A binder for this site must cover exposed nonpolar side chains while accommodating the carboxylates and histidines scattered among them, on a surface built mostly from loops and helix. The target is a putative restriction endonuclease domain-containing protein from Terriglobia, and the starting design is a 67-residue minibinder that meets it with two helices.

Target sequence: MAALTHLMTVEEFRKLPKGGGGVSYELHHGELVTVTRPKLKHSLIQHNVLHLFEKLAEPGSWVLIEMAFRPLPEHEIWAADVGYLSKERRLQADPDDNVRGAPDIVVEVLSPSNTAAELYDREQICLANGTKEFWVADSDRRQVKVTTPDGRTVTWRSGQEIPLSLFAGDARIKVDDIFRY

Starting binder sequence: QLEEIAKMMYTLRRESKAASKKIQELEDDDDDDDDDDEALAFYKALNRALLEGYKALDQEYAELEKQ

This is the structural model for those sequences.
Amino acid sequence: MAALTHLMTVEEFRKLPKGGGGVSYELHHGELVTVTRPKLKHSLIQHNVLHLFEKLAEPGSWVLIEMAFRPLPEHEIWAADVGYLSKERRLQADPDDNVRGAPDIVVEVLSPSNTAAELYDREQICLANGTKEFWVADSDRRQVKVTTPDGRTVTWRSGQEIPLSLFAGDARIKVDDIFRY
Amino acid sequence: QLEEIAKMMYTLRRESKAASKKIQELEDDDDDDDDDDEALAFYKALNRALLEGYKALDQEYAELEKQ
Repeated sequence: MAALTHLMTVEEFRKLPKGGGGVSYELHHGELVTVTRPKLKHSLIQHNVLHLFEKLAEPGSWVLIEMAFRPLPEHEIWAADVGYLSKERRLQADPDDNVRGAPDIVVEVLSPSNTAAELYDREQICLANGTKEFWVADSDRRQVKVTTPDGRTVTWRSGQEIPLSLFAGDARIKVDDIFRY
Repeated sequence: QLEEIAKMMYTLRRESKAASKKIQELEDDDDDDDDDDEALAFYKALNRALLEGYKALDQEYAELEKQ
């Protein structure tokens, strides 16, 4: 065993050479984790969510595919498949950094590489650090599971509409529009 | 001192990941036995405490690194 247990910091992560090929990286509790590039279906679902949110989000907010964020200061850098950041949070962000804390909405598009335990861990950390709604979009079941900080979960299925409670008015999006391709 | 904080952080995250796995195993059991509900509540509380500890240590690490 090495004489020192070393956790990679955000600063050290940023100094790494850029990766090649079809991989990207996240920093999970000081460990470098390889994230495979998404397949086309996954990317199309991300695009659909981005588009639907952008039509309805308040002016001055951000909606981004692969929104990178630091849920905690020194040892975590993650990327949301789609992230939404309110105008208030956006105005506090430093474009030369990553989003501090977790986005107001985190959308994860379920892929075969996800385990339930890893997704739960991600959800809990996000909801504890700024996320107001954590979405899991499951294309196989054509459903979206939305969890809030109080631990309540609502599942929206094909044929239903998801209320965008963080957006103005009675904004809603159709579950079927998320999975259209 | 940073090394000691990092060791504690590593331990807390390993324990949190184990708790998350246990929580998911209990939730995948379709038997809604009261014993399962009690165990689930225990592991959720444990995991919450572990993550709060991890958060506090990461904040302390950040403060010490500025020095």

All structures and effects on binding are computed, not measured. Every change is made in the binder, and each variant is compared with the parent sequence, meaning the best design up to that point.

The first variant combines Y10H and Q24I in helix 1, where Tyr10 rests against target Leu7 and Gln24 lies across target Ala116, Ala117 and Tyr120. In the prediction, the pair appears to improve binding to the target. His10 only grazes Leu7, while Ile24 keeps the glutamine's partners. A nonpolar side chain plausibly suits these methyl groups and the aromatic ring better than an amide, although neither change is tested alone. Both enter the parent sequence.

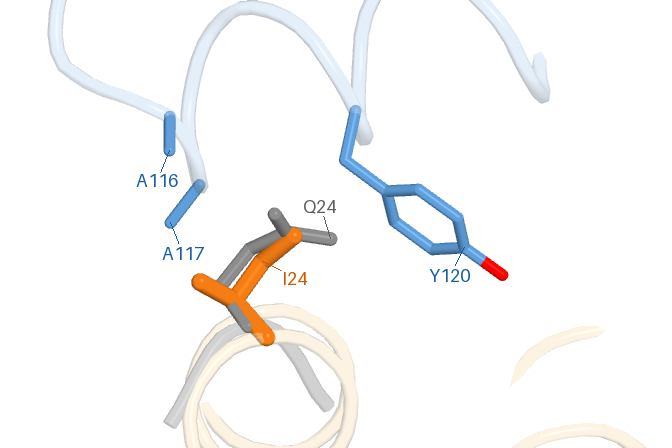
Q24I beside target Ala116, Ala117 and Tyr120, with the old side chain in gray, the new one in orange and target residues in blue. Each close-up shows one of several predicted models, with close polar atoms joined by dashes; the text counts only contacts that most of the models share.

L51Q and Y54K alter helix 2. Leu51 contacts target Ile125, and Tyr54 sits against target His29 and Leu72 while hydrogen bonding to Glu76. The predicted result is much poorer binding. The variant cannot be placed reliably on the target, so its contacts are unknown. Two flexible, polar side chains probably make poor substitutes for this nonpolar packing, and neither is kept.

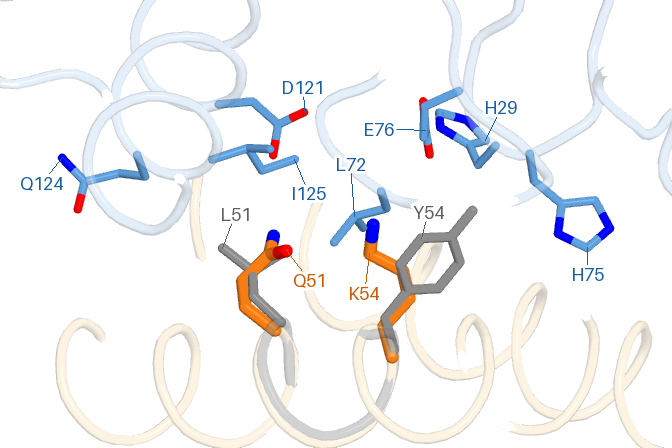
Y54K and L51Q, overlaid on the parent pose, with target His29, Leu72, His75, Glu76, Asp121, Gln124 and Ile125.

Y54R replaces the same tyrosine, this time alongside K55R, at a lysine that touches target Leu72 and hydrogen bonds to target Asn129. These changes are expected to make a far looser binder than the parent sequence, which is retained. No dependable binding arrangement emerges. Both cationic replacements of Tyr54 fare badly despite the nearby target Glu76, suggesting that charge cannot stand in for the phenol ring, though each comes with a second change.

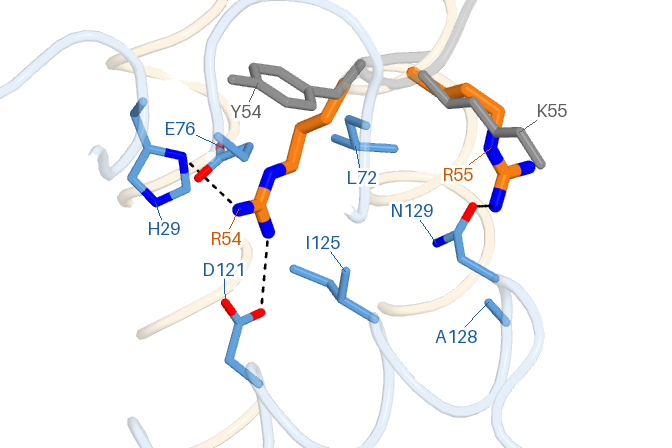
Y54R and K55R with target His29, Leu72, Glu76, Asp121, Ile125, Ala128 and Asn129.

The next variant carries A6E, H10L, K21V and I23W. Binder Ala6 contacts target Leu7, which His10 brushes, while Lys21 and Ile23 meet target Ala117 and Tyr120, respectively. Its modelled binding falls far short of that of the parent sequence. Glu6 touches target His6 and Leu7, hydrogen bonding to the former and to the backbone of the latter, and Leu10 reaches target Leu4, Thr5 and Leu7. Val21 has no lasting contact, and Trp23 stays on Tyr120.

Binder Arg13 also changes partners. It loses salt bridges to target Glu76 and Asp121, moves its hydrogen bond to the backbone of target His29, and meets target Leu4 and Glu31. The added contacts may therefore come at the cost of how helix 1 is seated, but no single change can be blamed, and all four are discarded.

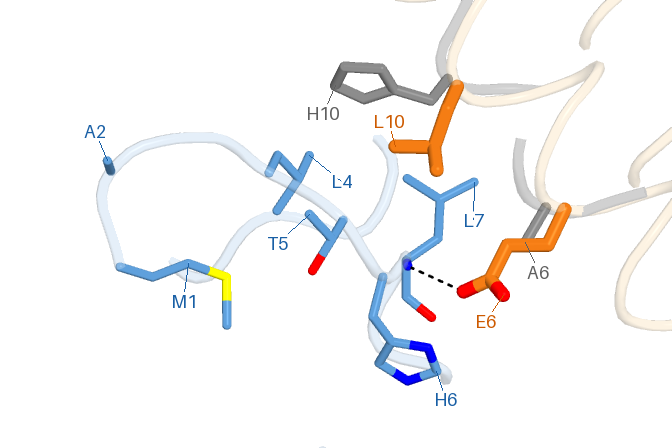
H10L and A6E with target Met1, Ala2, Leu4, Thr5, His6 and Leu7.

L51Q, at the contact with target Ile125, is now paired with D58Y. Binder Asp58 lies against target Pro73 and Glu74 and hydrogen bonds to the Glu74 backbone and to His75. Following these changes, the complex is predicted to be far less stable, and the parent sequence stands. The new geometry is uncertain. A bulky phenol is unlikely to reproduce the aspartate's hydrogen bonds to this loop, although losing Leu51 may also matter.

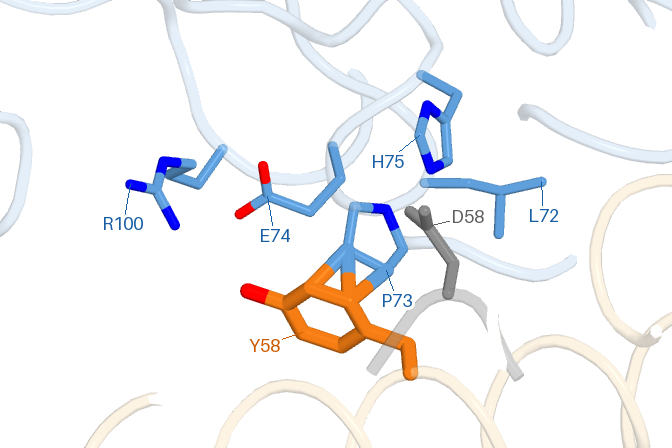
D58Y with target Leu72, Pro73, Glu74, His75 and Arg100.

S20N and Q59D affect one residue in each helix: Ser20 touches target Tyr120, and Gln59 touches target Pro73. In the computation, they appear to impair binding, and neither is adopted. Asn20 retains Tyr120 and adds a hydrogen bond to target Asp121, binder Lys17 gains one to target His29, and Asp59 scarcely reaches Pro73. The new bonds may not repay the cost of stripping water from polar groups, or an extra carboxylate may be unwelcome near the target's acidic loop.

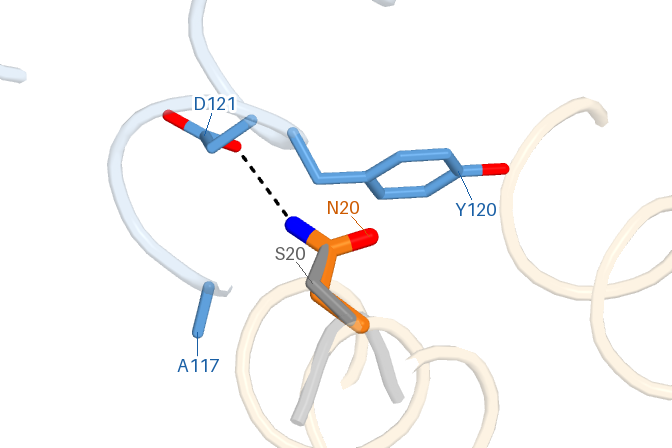
S20N with target Ala117, Tyr120 and Asp121.

E65K changes a glutamate near the end of helix 2 that lies close to target Glu11 and Glu74. The computed outcome is greatly improved binding. Lys65 forms salt bridges with both glutamates. Because this is the only change, the gain belongs to this position, most likely through the conversion of repulsion into attraction. Lys65 joins the parent sequence.

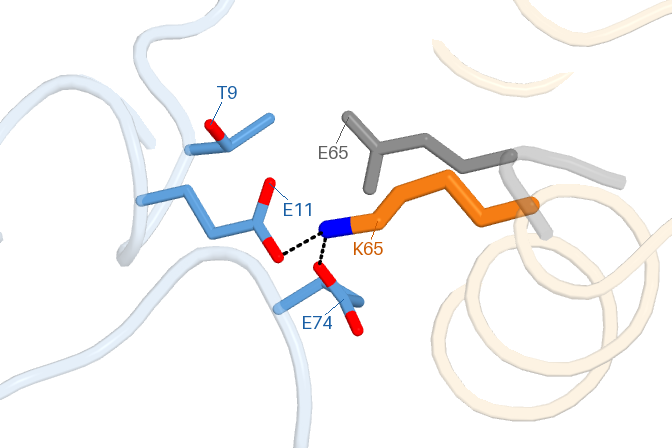
E65K with target Thr9, Glu11 and Glu74.

D58Q replaces only the aspartate that contacts target Pro73 and hydrogen bonds to His75 and the Glu74 backbone. It is predicted to make the binder much looser than the parent sequence and is not kept. The variant finds no well-defined position on the target. Glutamine can still form hydrogen bonds but is longer and neutral, so the loop seems to require the aspartate's short reach, its charge, or both.

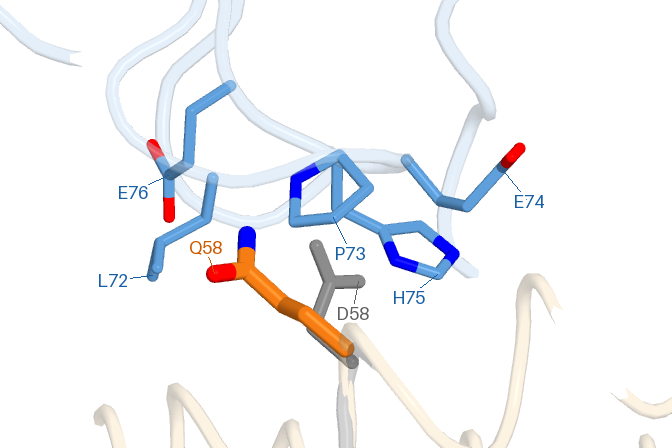
D58Q, superimposed on the parent pose, with target Leu72, Pro73, Glu74, His75 and Glu76.

R13M, S20T, E27L and F42Y are introduced together. Arg13 contacts and hydrogen bonds to target His29 and forms salt bridges with target Glu76 and Asp121. Ser20 at this stage only skims target Ala117, Tyr120 and Asp121, while binder Glu27 and Phe42 make no persistent contact. In predicted binding, this variant outperforms the parent sequence, and all four changes are carried forward.

Met13 lies against His29, and Thr20 settles onto Ala117 and Tyr120, while Leu27 and Tyr42 still lack steady partners. Binder Met9 gains contact with target Leu7, and binder Lys17 leaves His29. Closer nonpolar packing, including by the threonine methyl group, may underlie the gain, but the contributions cannot be separated. The Arg13 salt bridges seem dispensable in this combination.

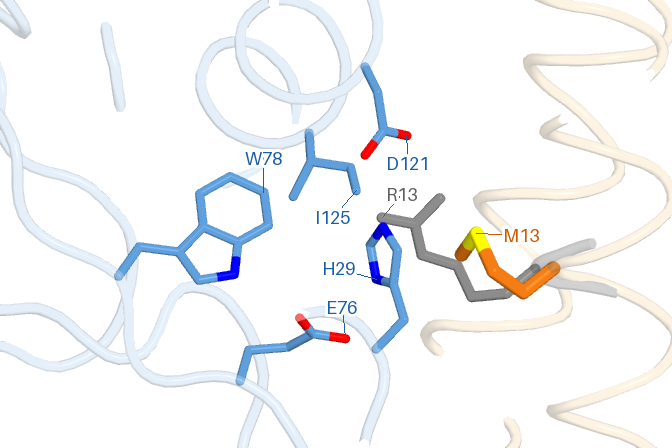
R13M with target His29, Glu76, Trp78, Asp121 and Ile125.

K65E restores the original glutamate in place of the lysine that pairs with target Glu11 and Glu74. Following this change, the modelled complex is less stable. Glu65 again sets a negative charge beside both carboxylates, supporting the electrostatic explanation in a second sequence background. Lys65 stays.

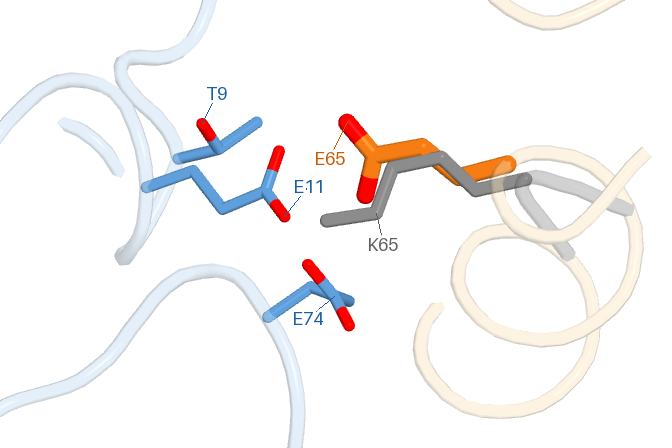
K65E with target Thr9, Glu11 and Glu74.

D58M returns to the aspartate that engages target Pro73, Glu74 and His75. The change appears to impair predicted binding severely, and Asp58 is retained. No trustworthy model of the contacts is obtained. Methionine offers nonpolar surface but little hydrogen bonding, and together with the glutamine and tyrosine variants it points to a specific need for a compact carboxylate.

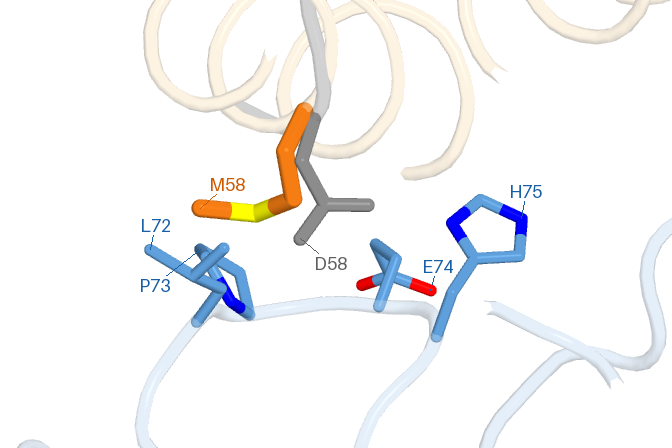
D58M, overlaid on the parent pose, with target Leu72, Pro73, Glu74 and His75.

I24Y exchanges the isoleucine on target Ala116, Ala117 and Tyr120 for an aromatic residue. The prediction is for much poorer binding, so Ile24 remains. Tyr24 touches the same residues, and the contacts alone do not explain the loss. One possibility is that the large, rigid ring fits this patch less well than either isoleucine or the original glutamine.

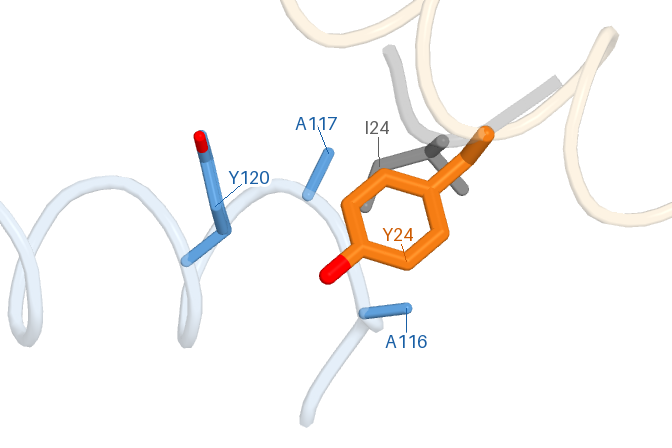
I24Y with target Ala116, Ala117 and Tyr120.

H10F and T20V replace the histidine, which now rests on target Leu7, and the threonine on target Ala117 and Tyr120. Together they are expected to give a far looser binder than the parent sequence, and both are dropped. The placement is too uncertain to reveal new contacts. Valine is close to threonine in shape, so the lost hydroxyl could matter, but so could the larger, less polar ring at position 10.

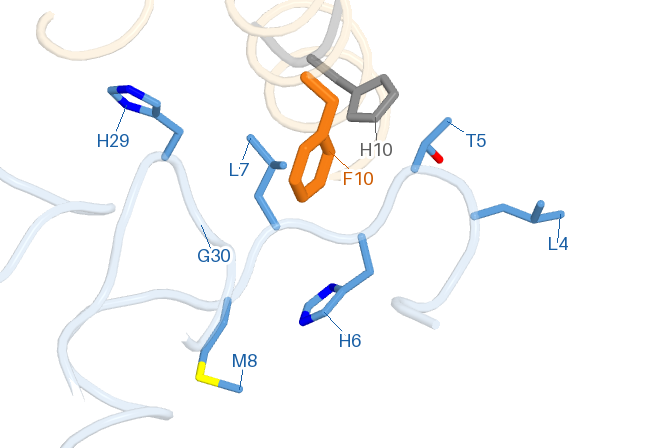
H10F, superimposed on the parent pose, with target Leu4, Thr5, His6, Leu7, Met8, His29 and Gly30.

A6L, M13R, T20N and I24K run along the binding face of helix 1. Ala6 touches target Leu7, Met13 touches target His29, and Thr20 and Ile24 share the target patch around Ala117 and Tyr120. The variant's computed binding underperforms the parent sequence by a wide margin, and it is set aside. It has no reliable docking geometry. Added bulk at position 6 and polar or charged groups at three packing positions could all contribute, although earlier parent sequences accommodate Arg13.

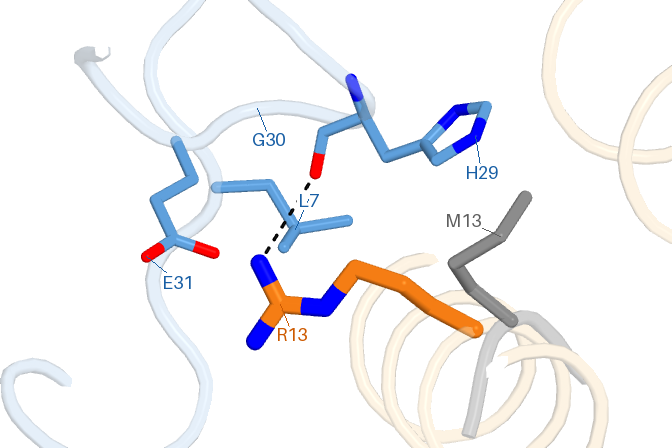
M13R with target Leu7, His29, Gly30 and Glu31.

A6G removes the methyl group that contacts target Leu7. Following this change, the complex is predicted to be about equally stable. Gly6 makes only glancing contact with target Thr5 and Leu7, which suggests that the methyl group contributes little. The parent sequence keeps Ala6.

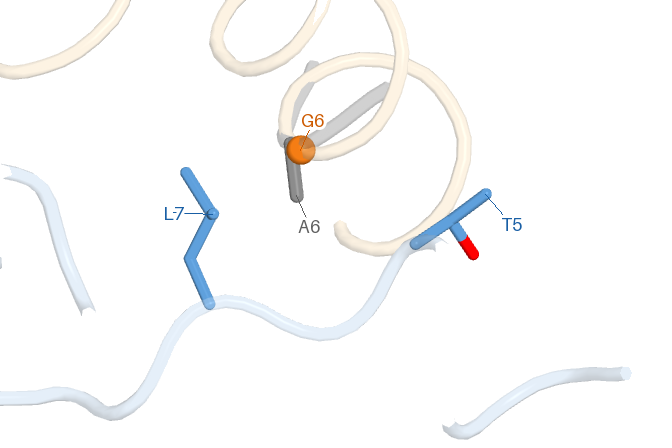
A6G with target Thr5 and Leu7.

Another variant combines A6V, K7R, T20V and K65E. Ala6 meets target Leu7, Lys7 brushes target Thr5, Thr20 lies on target Ala117 and Tyr120, and Lys65 pairs with target Glu11 and Glu74. In the model, the combination appears to impair binding greatly, and it is not adopted. Its contacts cannot be assigned with confidence. K65E is unfavorable alone and probably explains part of the loss, while the larger drop here hints at a further cost from the other changes.

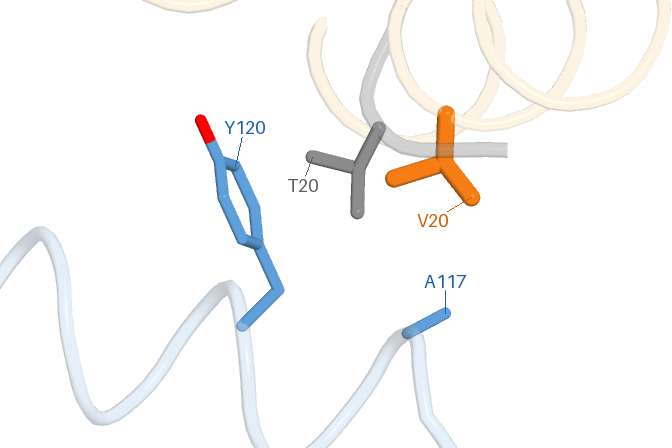
T20V, overlaid on the parent pose, with target Ala117 and Tyr120.

The best design overall carries Y10H, R13M, S20T, Q24I, E27L, F42Y and E65K. It is predicted to bind far better than the starting design, and its interface is modelled with confidence.

Final binder sequence: QLEEIAKMMHTLMRESKAATKKIIELLDDDDDDDDDDEALAYYKALNRALLEGYKALDQEYAELKKQ

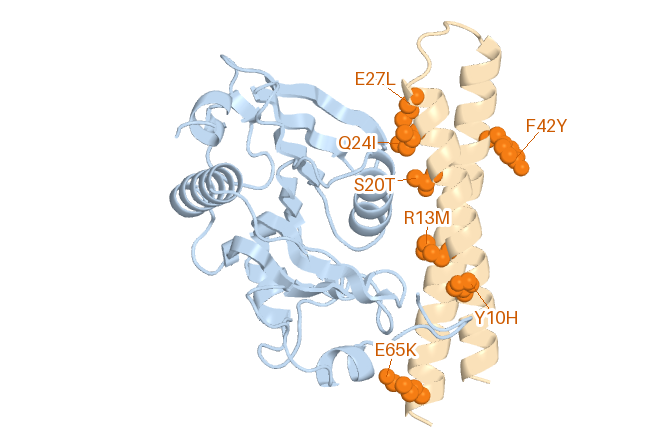
The final complex, with the target in pale blue, the binder in pale orange and side chains that differ from the start as orange spheres.

The predictions favor a binder whose second helix closely matches the target loop from Leu72 to Glu76. The clearest evidence supports aspartate at binder position 58, to hydrogen bond with that loop, and lysine at 65, to pair with target Glu11 and Glu74. Binder Tyr54, on target His29, Leu72 and Glu76, and binder Leu51, on target Ile125, also seem worth preserving, although they are changed only in pairs. Binder Lys55, Gln59, Tyr61 and Ala62 complete this face.

On helix 1, the predictions favor moderately sized side chains that pack well: Thr20, Ile23 and Ile24 around target Tyr120, Met13 on target His29, and Met9 and His10 on target Leu7, with alanine or glycine at position 6. Much of this support comes from combined changes. The predictions argue against glutamate at 65, longer neutral residues at 58 and tyrosine at 24. More tentatively, they disfavor cations at 54, glutamine at 51, valine or asparagine at 20, and larger residues at 6. Added contacts or hydrogen bonds do not by themselves ensure better predicted binding at this site.